Scientist: How does a nanobody grip a surface where greasy side chains sit among acidic and basic ones? This site on adenylate kinase from Actinomycetes requires covering the former without stranding the latter away from water or a partner.

The target is: MRLVLVGPPGAGKGTQAEVLSRKLGVPHISTGDLFRSHISNQTELGLEVQSILDEGALVPDSITNEMVRKRLAESDATDGFLLDGFPRNVAQADKLGEFLAVDEHDLDAVLEFRVDEDVVVERLLARGRTDDKEEVIRHRQQVYRNETAPLLSYYAEKVISIDAVGEIDEISERALAALNSLRDEK

The starting nanobody is: QVQLQESGGGLVQPGGSLRLSCAASYFTVSLLEMSWVRQAPGEGREWVSDIYPGEGTTFYADSVKGRFTIARDNVKNTLYLLMDSLKSDDTAVYYCARYSLEFRFLGDDTPDHWGQGTQVTVSS

Modelled complex:
């Protein structure tokens, strides 16, 4: 299974990725973790990323694409993966397609974790994070929706939307059931 | 080297006003989400105000709405907190903070840099 995960901040996407990674037997690959790992290990890419982040810039697609390409070439990822935080835009999505096409692979699905904004607000406020005031949280959700729409349109035939409301196991079972239906359909 | 240097704190009577400044180095203030956060003695950090990059949409905690104003001066590369009608409950160390644009889009809610803080004391 080769999957991309999409969901707004506070949707529990990372928790679901960990559960699905274990149940599907594939690595969870997060661009945030890749950036942090490269920085802490002081790789050539990590030093470059640190400098860019210090200046307040976005990491260029060329650097992010290379980090992901290298990670997908590792032995634990050759038979599948769960990508989180990549692709973020259509240009990155095109590059992901190129990376997979080298070995004649393709994405199996794009899992979209949907959650009502009011539920996200309640979750983030309950965590006790003082920088997550309701208005700021709602603004972040709007930014997410505006930035993600082109990506979801690009992947329209591969998107599987999952209701991300409920217990952790209920949500992961919905995702697994949808993925099993895909595998059973020929 | 990213640096945030707060100033403008001090002792003030209730009902008084202060302007806090946060001089930024090595990045452009208007390109990143910036915030003011305060910490009263013996308490955790409390978010005060936010300003979004670009056009600068502003957000305020309910406890300071109508009394505090977040602003920035892009020529001086400085963030401000204008505080009016100060109350004893506003006594705290005030920090400016910045957020990484990259990690913010990935859902990371924590600032990547903080200033050293400036003390505001409101007492009769």
């Amino acid at each position: 299974m080769r999957l991309v995960l999409v969901g707004p901040p506070g949707a529990g996407k990372g928790t679901q990725a960990e559960v699905l990674s274990r149940k599907l037997g594939v690595p969870h690959i997060s661009t945030g973790d890749l950036f942090r790992s490269h920085i802490s290990n002081q790789t050539e890419l990590g030093l470059e990323v640190q400098s860019i982040l210090d200046e307040g810039a976005l990491v260029p697609d060329s650097i992010t694409n290379e980090m992901v390409r290298k990670r997908l070439a590792e032995s634990d990822a050759t038979d599948g993966f769960l990508l989180d935080g990549f692709p973020r835009n259509v240009a990155q999505a095109d590059k992901l397609g190129e990376f997979l096409a080298v070995d004649e692979h393709d994405l199996d699905a794009v899992l979209e974790f949907r959650v009502d904004e009011d539920v996200v607000v309640e979750r983030l406020l309950a965590r006790g994070r003082t920088d997550d005031k309701e208005e700021v949280i709602r603004h972040r959700q709007q930014v997410y929706r505006n930035e993600t729409a082109p990506l979801l349109s690009y992947y329209a035939e591969k998107v599987i939307s999952i209701d991300a409301v409920g217990e952790i196991d209920e949500i992961s079972e919905r995702a697994l059931a949808a993925l099993n239906s895909l595998r059973d359909e020929k | 080297q990213v640096q945030l240097q707060e100033s403008g704190g001090g002792l003030v009577q209730p009902g008084g006003s202060l302007r806090l400044s946060c001089a930024a180095s090595y990045f452009t203030v208007s390109l990143l989400e910036m915030s003011w956060v305060r910490q009263a003695p013996g308490e955790g950090r409390e978010w005060v105000s936010d300003i979004y990059p670009g056009e600068g949409t502003t957000f305020y905690a309910d406890s300071v709405k109508g009394r505090f104003t977040i602003a920035r001066d892009n020529v001086k590369n400085t963030l401000y907190l204008l505080m009016d009608s100060l109350k004893s409950d506003d006594t705290a160390v005030y920090y400016c903070a910045r957020y990484s644009l990259e990690f913010r889009f990935l859902g990371d809610d924590t600032p990547d840099h903080w200033g050293q803080g400036t003390q505001v004391t409101v007492s009769s």

Colleague: Every structure and outcome here is a computed prediction, with no laboratory measurement behind it. Numbering is sequential along each chain. Initially, the binder's CDR3 loop sets Glu102 and Phe103 against target Phe35 and Leu53, while CDR2 lies near target Val136.

Scientist: The start is our working design, then. What does the first trial, D50P/D109G/D112N, do?

Colleague: Predicted affinity falls sharply. Binder Asp50 lay against target Val136, Asp109 paired with target Arg140, and Asp112 grazed target Leu53. The variant has no reliable placement, so a lost salt bridge cannot be separated from backbone changes caused by proline or glycine.

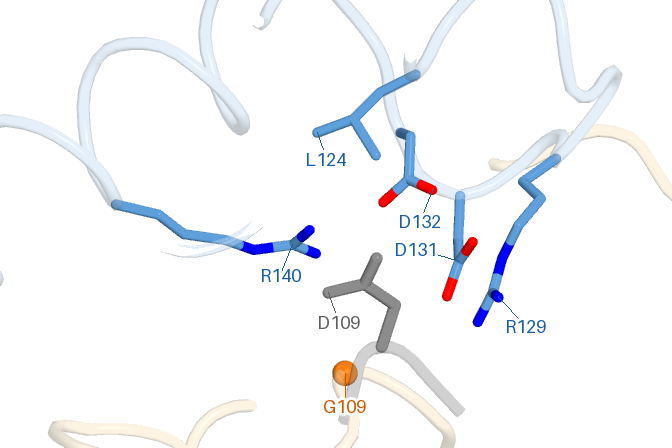
D109G overlaid on the earlier pose, with the old side chain gray, the new residue orange, and target residues including Asp132 and Arg140 blue. Throughout, dashed lines are the polar contacts of just the one model drawn; some don't hold up in repeat predictions, and the text doesn't count them.

Scientist: What about F103Y alone?

Colleague: Predicted affinity holds about level, and Phe103 stays. It contacts target Gly32, Phe35, Arg36 and Leu53, whereas tyrosine keeps only Leu53. The contacts don't explain why that costs so little.

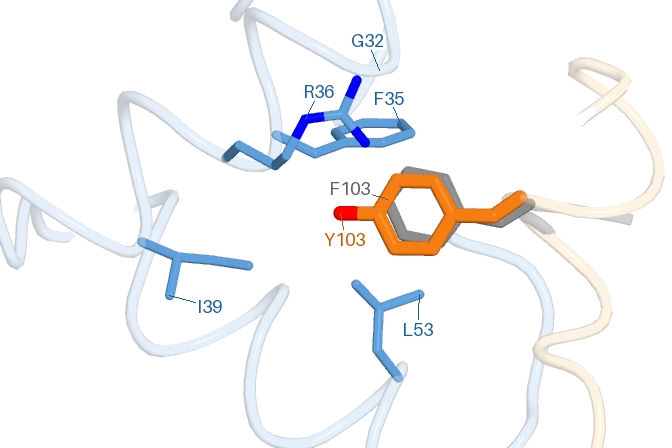
F103Y beside target Gly32, Phe35, Arg36 and Leu53.

Scientist: And L31K/L101R?

Colleague: That is predicted to bind better and becomes the working design. In CDR1, Leu31 had no steady partner, but Lys31 forms a salt bridge with target Glu55. Binder Arg101 keeps leucine's contact with target Leu58 and adds Gly56. Matching the acidic edge plausibly helps, though neither mutation is isolated.

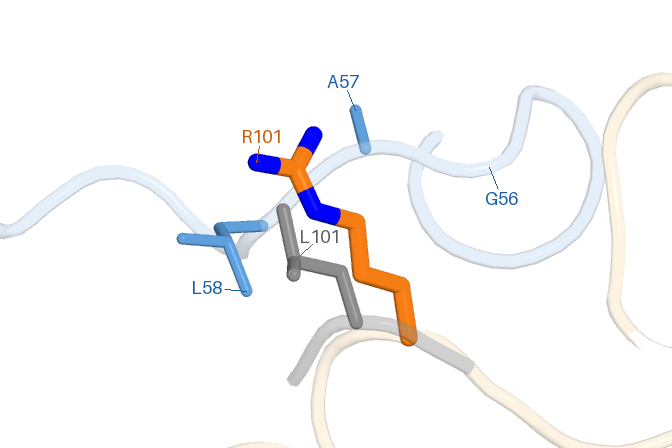
L101R near target Gly56, Ala57 and Leu58.

Scientist: How does E102M/F103L/F105R fare in CDR3?

Colleague: It is predicted to bind far worse, with no dependable docking. Binder Glu102 paired with target Arg88 and hydrogen-bonded to the Val59 backbone, roles methionine cannot take over. The rings that covered target Phe35 and Leu58 disappear too, so the cause is unresolved.

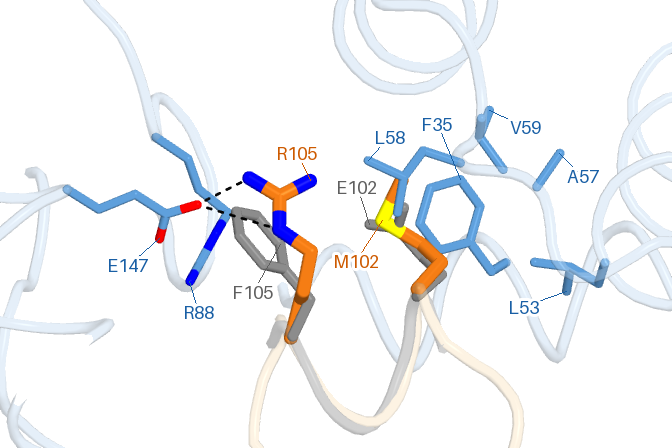
E102M/F105R with target Phe35, Leu58, Val59 and Arg88.

Scientist: What happens with R101Y?

Colleague: Predicted affinity falls. Tyrosine retains target Leu58 and hydrogen-bonds to Glu147, but gives up Gly56, and binder Tyr60 loses its backbone hydrogen bond to target Lys133. A new bond apparently need not repay losses elsewhere.

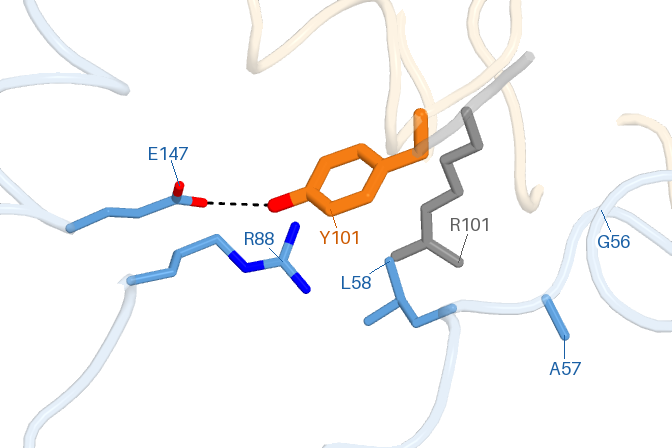
R101Y near target Gly56, Leu58 and Glu147.

Scientist: And L32N/F103L/T110E?

Colleague: Predicted affinity falls steeply. Binder residue 32 still meets target Gly56, and the previously free position 110 now brushes target Arg129. Leu103 merely skims target Arg36, and binder Lys31 loses its salt bridge. Poorer filling of phenylalanine's patch is one possible cause.

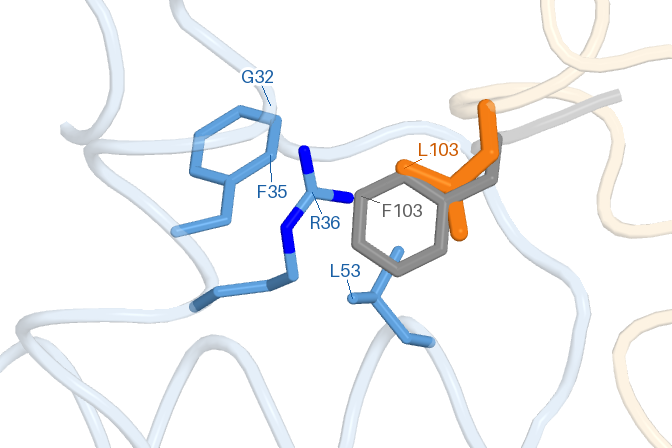
F103L beside target Gly32, Phe35, Arg36 and Leu53.

Scientist: What does F27L/F103V give?

Colleague: A large fall in predicted affinity, and no trustworthy pose. Binder Phe27 only grazed target Asp54, while Phe103 was well seated. That makes the short, branched valine the likelier culprit, although the mutations come together.

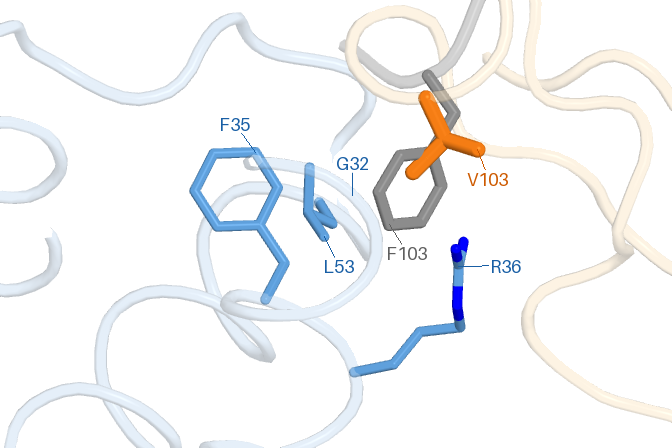
F103V with target Gly32, Phe35, Arg36 and Leu53.

Scientist: How about H113D, near the end of CDR3?

Colleague: It is predicted to bind worse. Histidine lightly touched target Gln50, and aspartate finds no lasting partner. Binder Leu106 also leaves target Phe35, suggesting an indirect effect on how the loop sits.

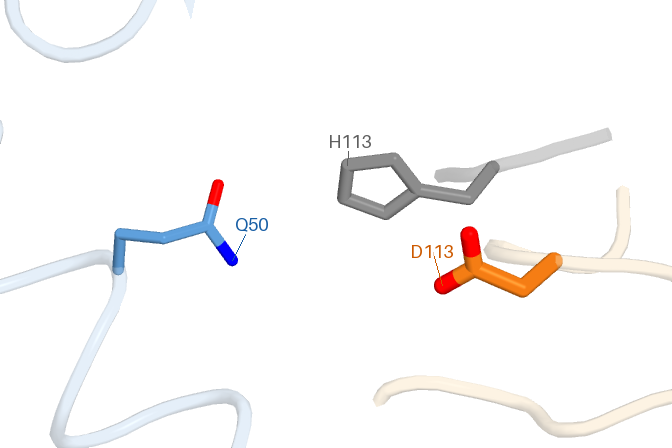
H113D near target Gln50.

Scientist: And Y52L/R101L/F103L?

Colleague: Predicted affinity falls. Binder residue 52 loses a faint contact with target Val136, while Leu101 preserves arginine's contacts with target Gly56 and Leu58. Leu103 only skims the surface phenylalanine covered, again hinting that greasiness alone is insufficient there.

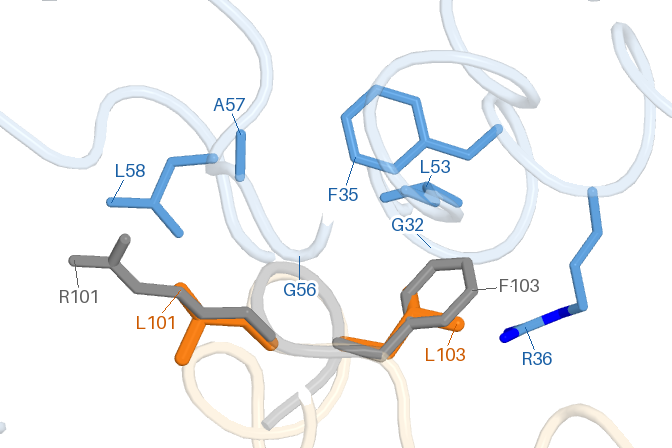
F103L/R101L with target Phe35, Arg36, Gly56 and Leu58.

Scientist: What does L32Y do in CDR1?

Colleague: The variant is predicted to bind much worse and cannot be placed with confidence. Leucine rested on target Gly56. Packing against glycine means approaching the backbone closely, so there may be no room for a tyrosine ring.

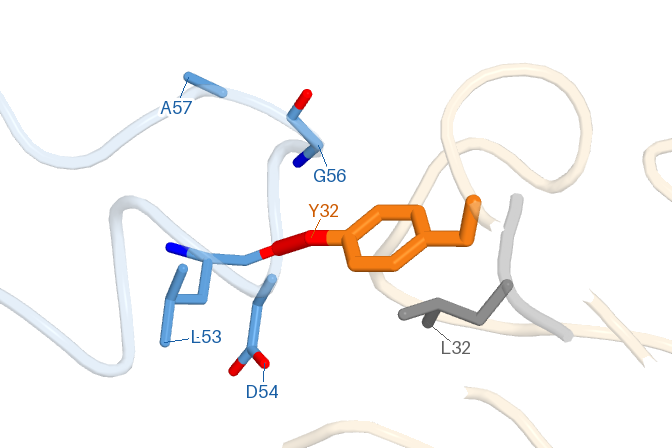
L32Y near target Asp54, Gly56 and Ala57.

Scientist: What about F105W/G107I?

Colleague: Predicted affinity falls a long way, leaving no credible pose. Binder Phe105 lay against target Leu58, Arg88 and Glu147, while Gly107 had no steady contact. Tryptophan may crowd that space, or isoleucine may prevent a bend that glycine allows.

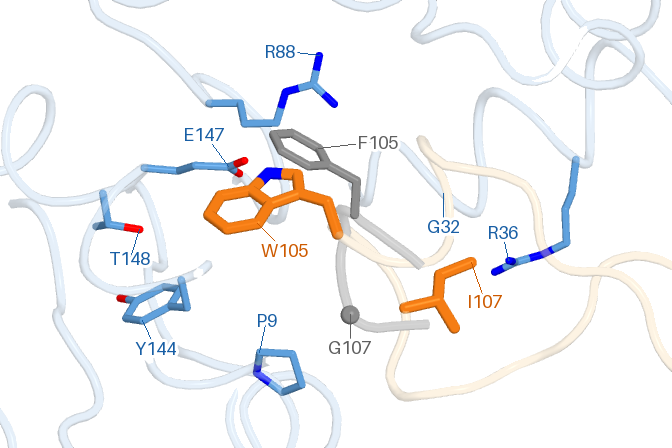
F105W/G107I among target residues including Arg36, Arg88 and Glu147.

Scientist: And Y52H in CDR2?

Colleague: Predicted affinity is essentially unchanged, so Tyr52 remains. Tyrosine hardly reached target Val136, and histidine makes no regular contact, so there seems to be little to lose in this pose.

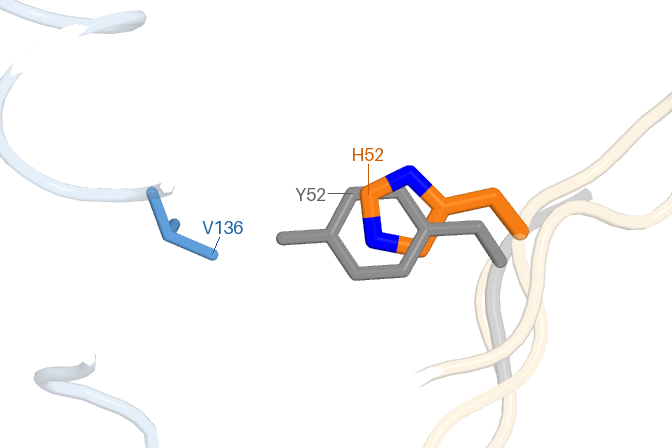
Y52H near target Val136.

Scientist: How does F105N fare?

Colleague: Predicted affinity rises, and Asn105 joins the working design. It keeps target Leu58 but releases Arg88 and Glu147. Binder Leu106 now reaches target Arg88, and binder Tyr52 hydrogen-bonds to target Arg140. A smaller, polar residue may suit these charged surroundings and let its neighbours settle.

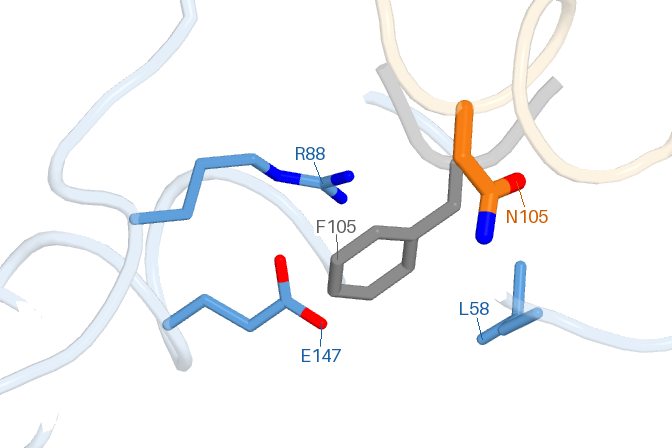
F105N with target Leu58, Arg88 and Glu147.

Scientist: From there, what does E102L/N105Q do?

Colleague: It is predicted to bind far worse. Leu102 still touches target Phe35 and Leu53 but loses the Arg88 salt bridge and the hydrogen bond to Val59. Binder residue 105 trades target Leu58 for a backbone hydrogen bond to Arg88. I suspect the missing carboxylate, though glutamine could contribute.

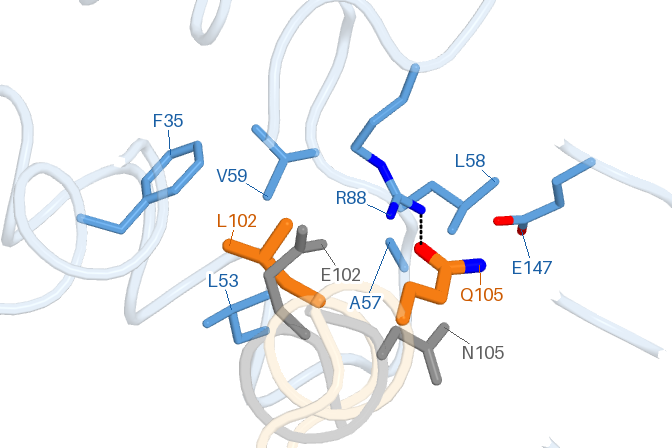
E102L/N105Q with target Phe35, Leu53, Val59 and Arg88.

Scientist: And S100W/F103N?

Colleague: Predicted affinity falls. Where serine grazed target Leu53, Trp100 lies against Arg36, Ile39 and Leu53 and hydrogen-bonds to Asp54. Binder Asn103, however, scarcely reaches phenylalanine's former partners. The added contacts may not make up for that vacancy.

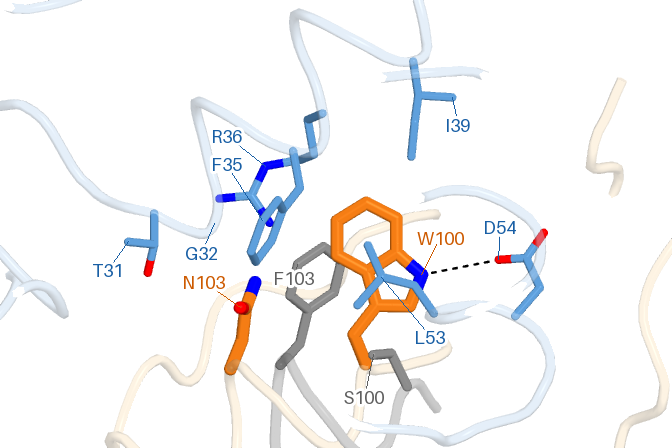
F103N/S100W near target Phe35, Arg36, Ile39, Leu53 and Asp54.

Scientist: What happens with Y52F/R104K?

Colleague: Predicted affinity falls heavily. Phe52 lacks the hydroxyl and loses the hydrogen bond to target Arg140. Binder Arg104 sat near that same positive charge, whereas lysine has no steady contact. Any relief from repulsion seems outweighed, but these contacts hardly explain so large a drop.

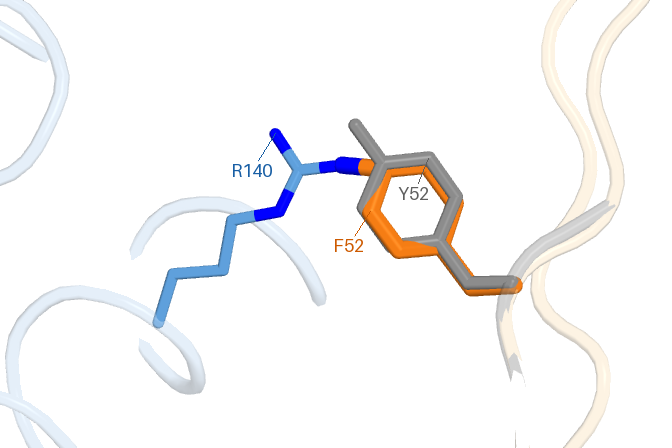
Y52F beside target Arg140, with the earlier binder overlaid on the new pose.

Scientist: And F59Y/R101L/T110D?

Colleague: This is predicted to bind better, and all three mutations carry forward. In CDR2, Tyr59 extends phenylalanine's contact with target Val136 to Asp132 and Lys133. Binder Leu101 keeps target Leu58 but drops Gly56, and position 110 remains unengaged. Broader CDR2 packing may help, though no mutation is isolated. Binder Tyr52 loses its bond to target Arg140, so that bond appears dispensable.

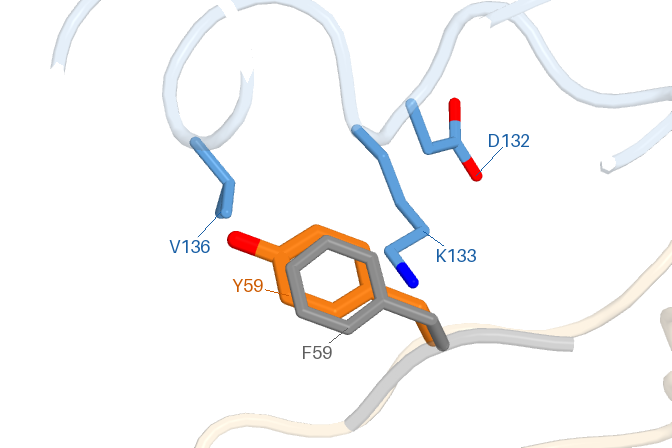
F59Y with target Asp132, Lys133 and Val136.

Scientist: Which design ranks highest overall?

Colleague: The one from that trial, which differs from the start by L31K/F59Y/F105N/T110D. It is predicted to bind far better than the start, with a confidently modelled interface.

Its sequence is: QVQLQESGGGLVQPGGSLRLSCAASYFTVSKLEMSWVRQAPGEGREWVSDIYPGEGTTYYADSVKGRFTIARDNVKNTLYLLMDSLKSDDTAVYYCARYSLEFRNLGDDDPDHWGQGTQVTVSS

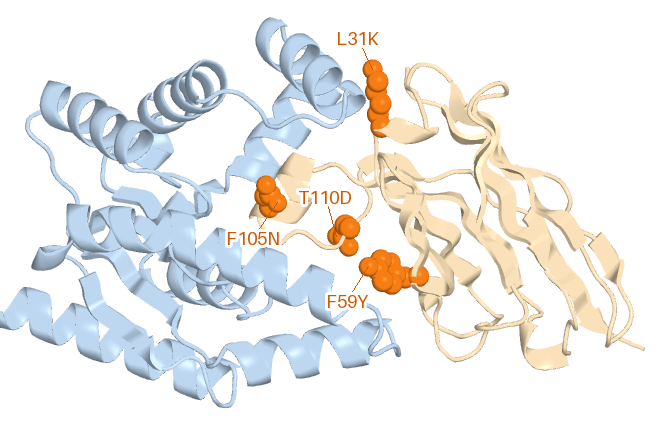
The final complex, with the target pale blue, the binder pale orange and side chains differing from the start as orange spheres.

Scientist: So what does this target want from a binder?

Colleague: The predictions favor a CDR3 that combines packing with charge pairing: glutamate at 102 for target Arg88 and the Val59 backbone, and an aromatic ring at 103 beside target Leu53. Both preferences rest largely on combined mutations. Asparagine is preferred over phenylalanine at 105, leucine at 106 covers target Phe35, and leucine or arginine serves at 101.

Around that core, the model pairs binder Lys31 and Arg98 with target Glu55 and Asp54, and binder Asp108 and Asp109 with target Arg36 and Arg127. Binder Asp50, Tyr59 and Lys65 hold the region around target Asp132 and Lys133. The predictions disfavor tyrosine at binder position 32 or 101, aspartate at 113, and combinations that remove the charge at 102 or the ring at 103, or add bulk at 105 and 107.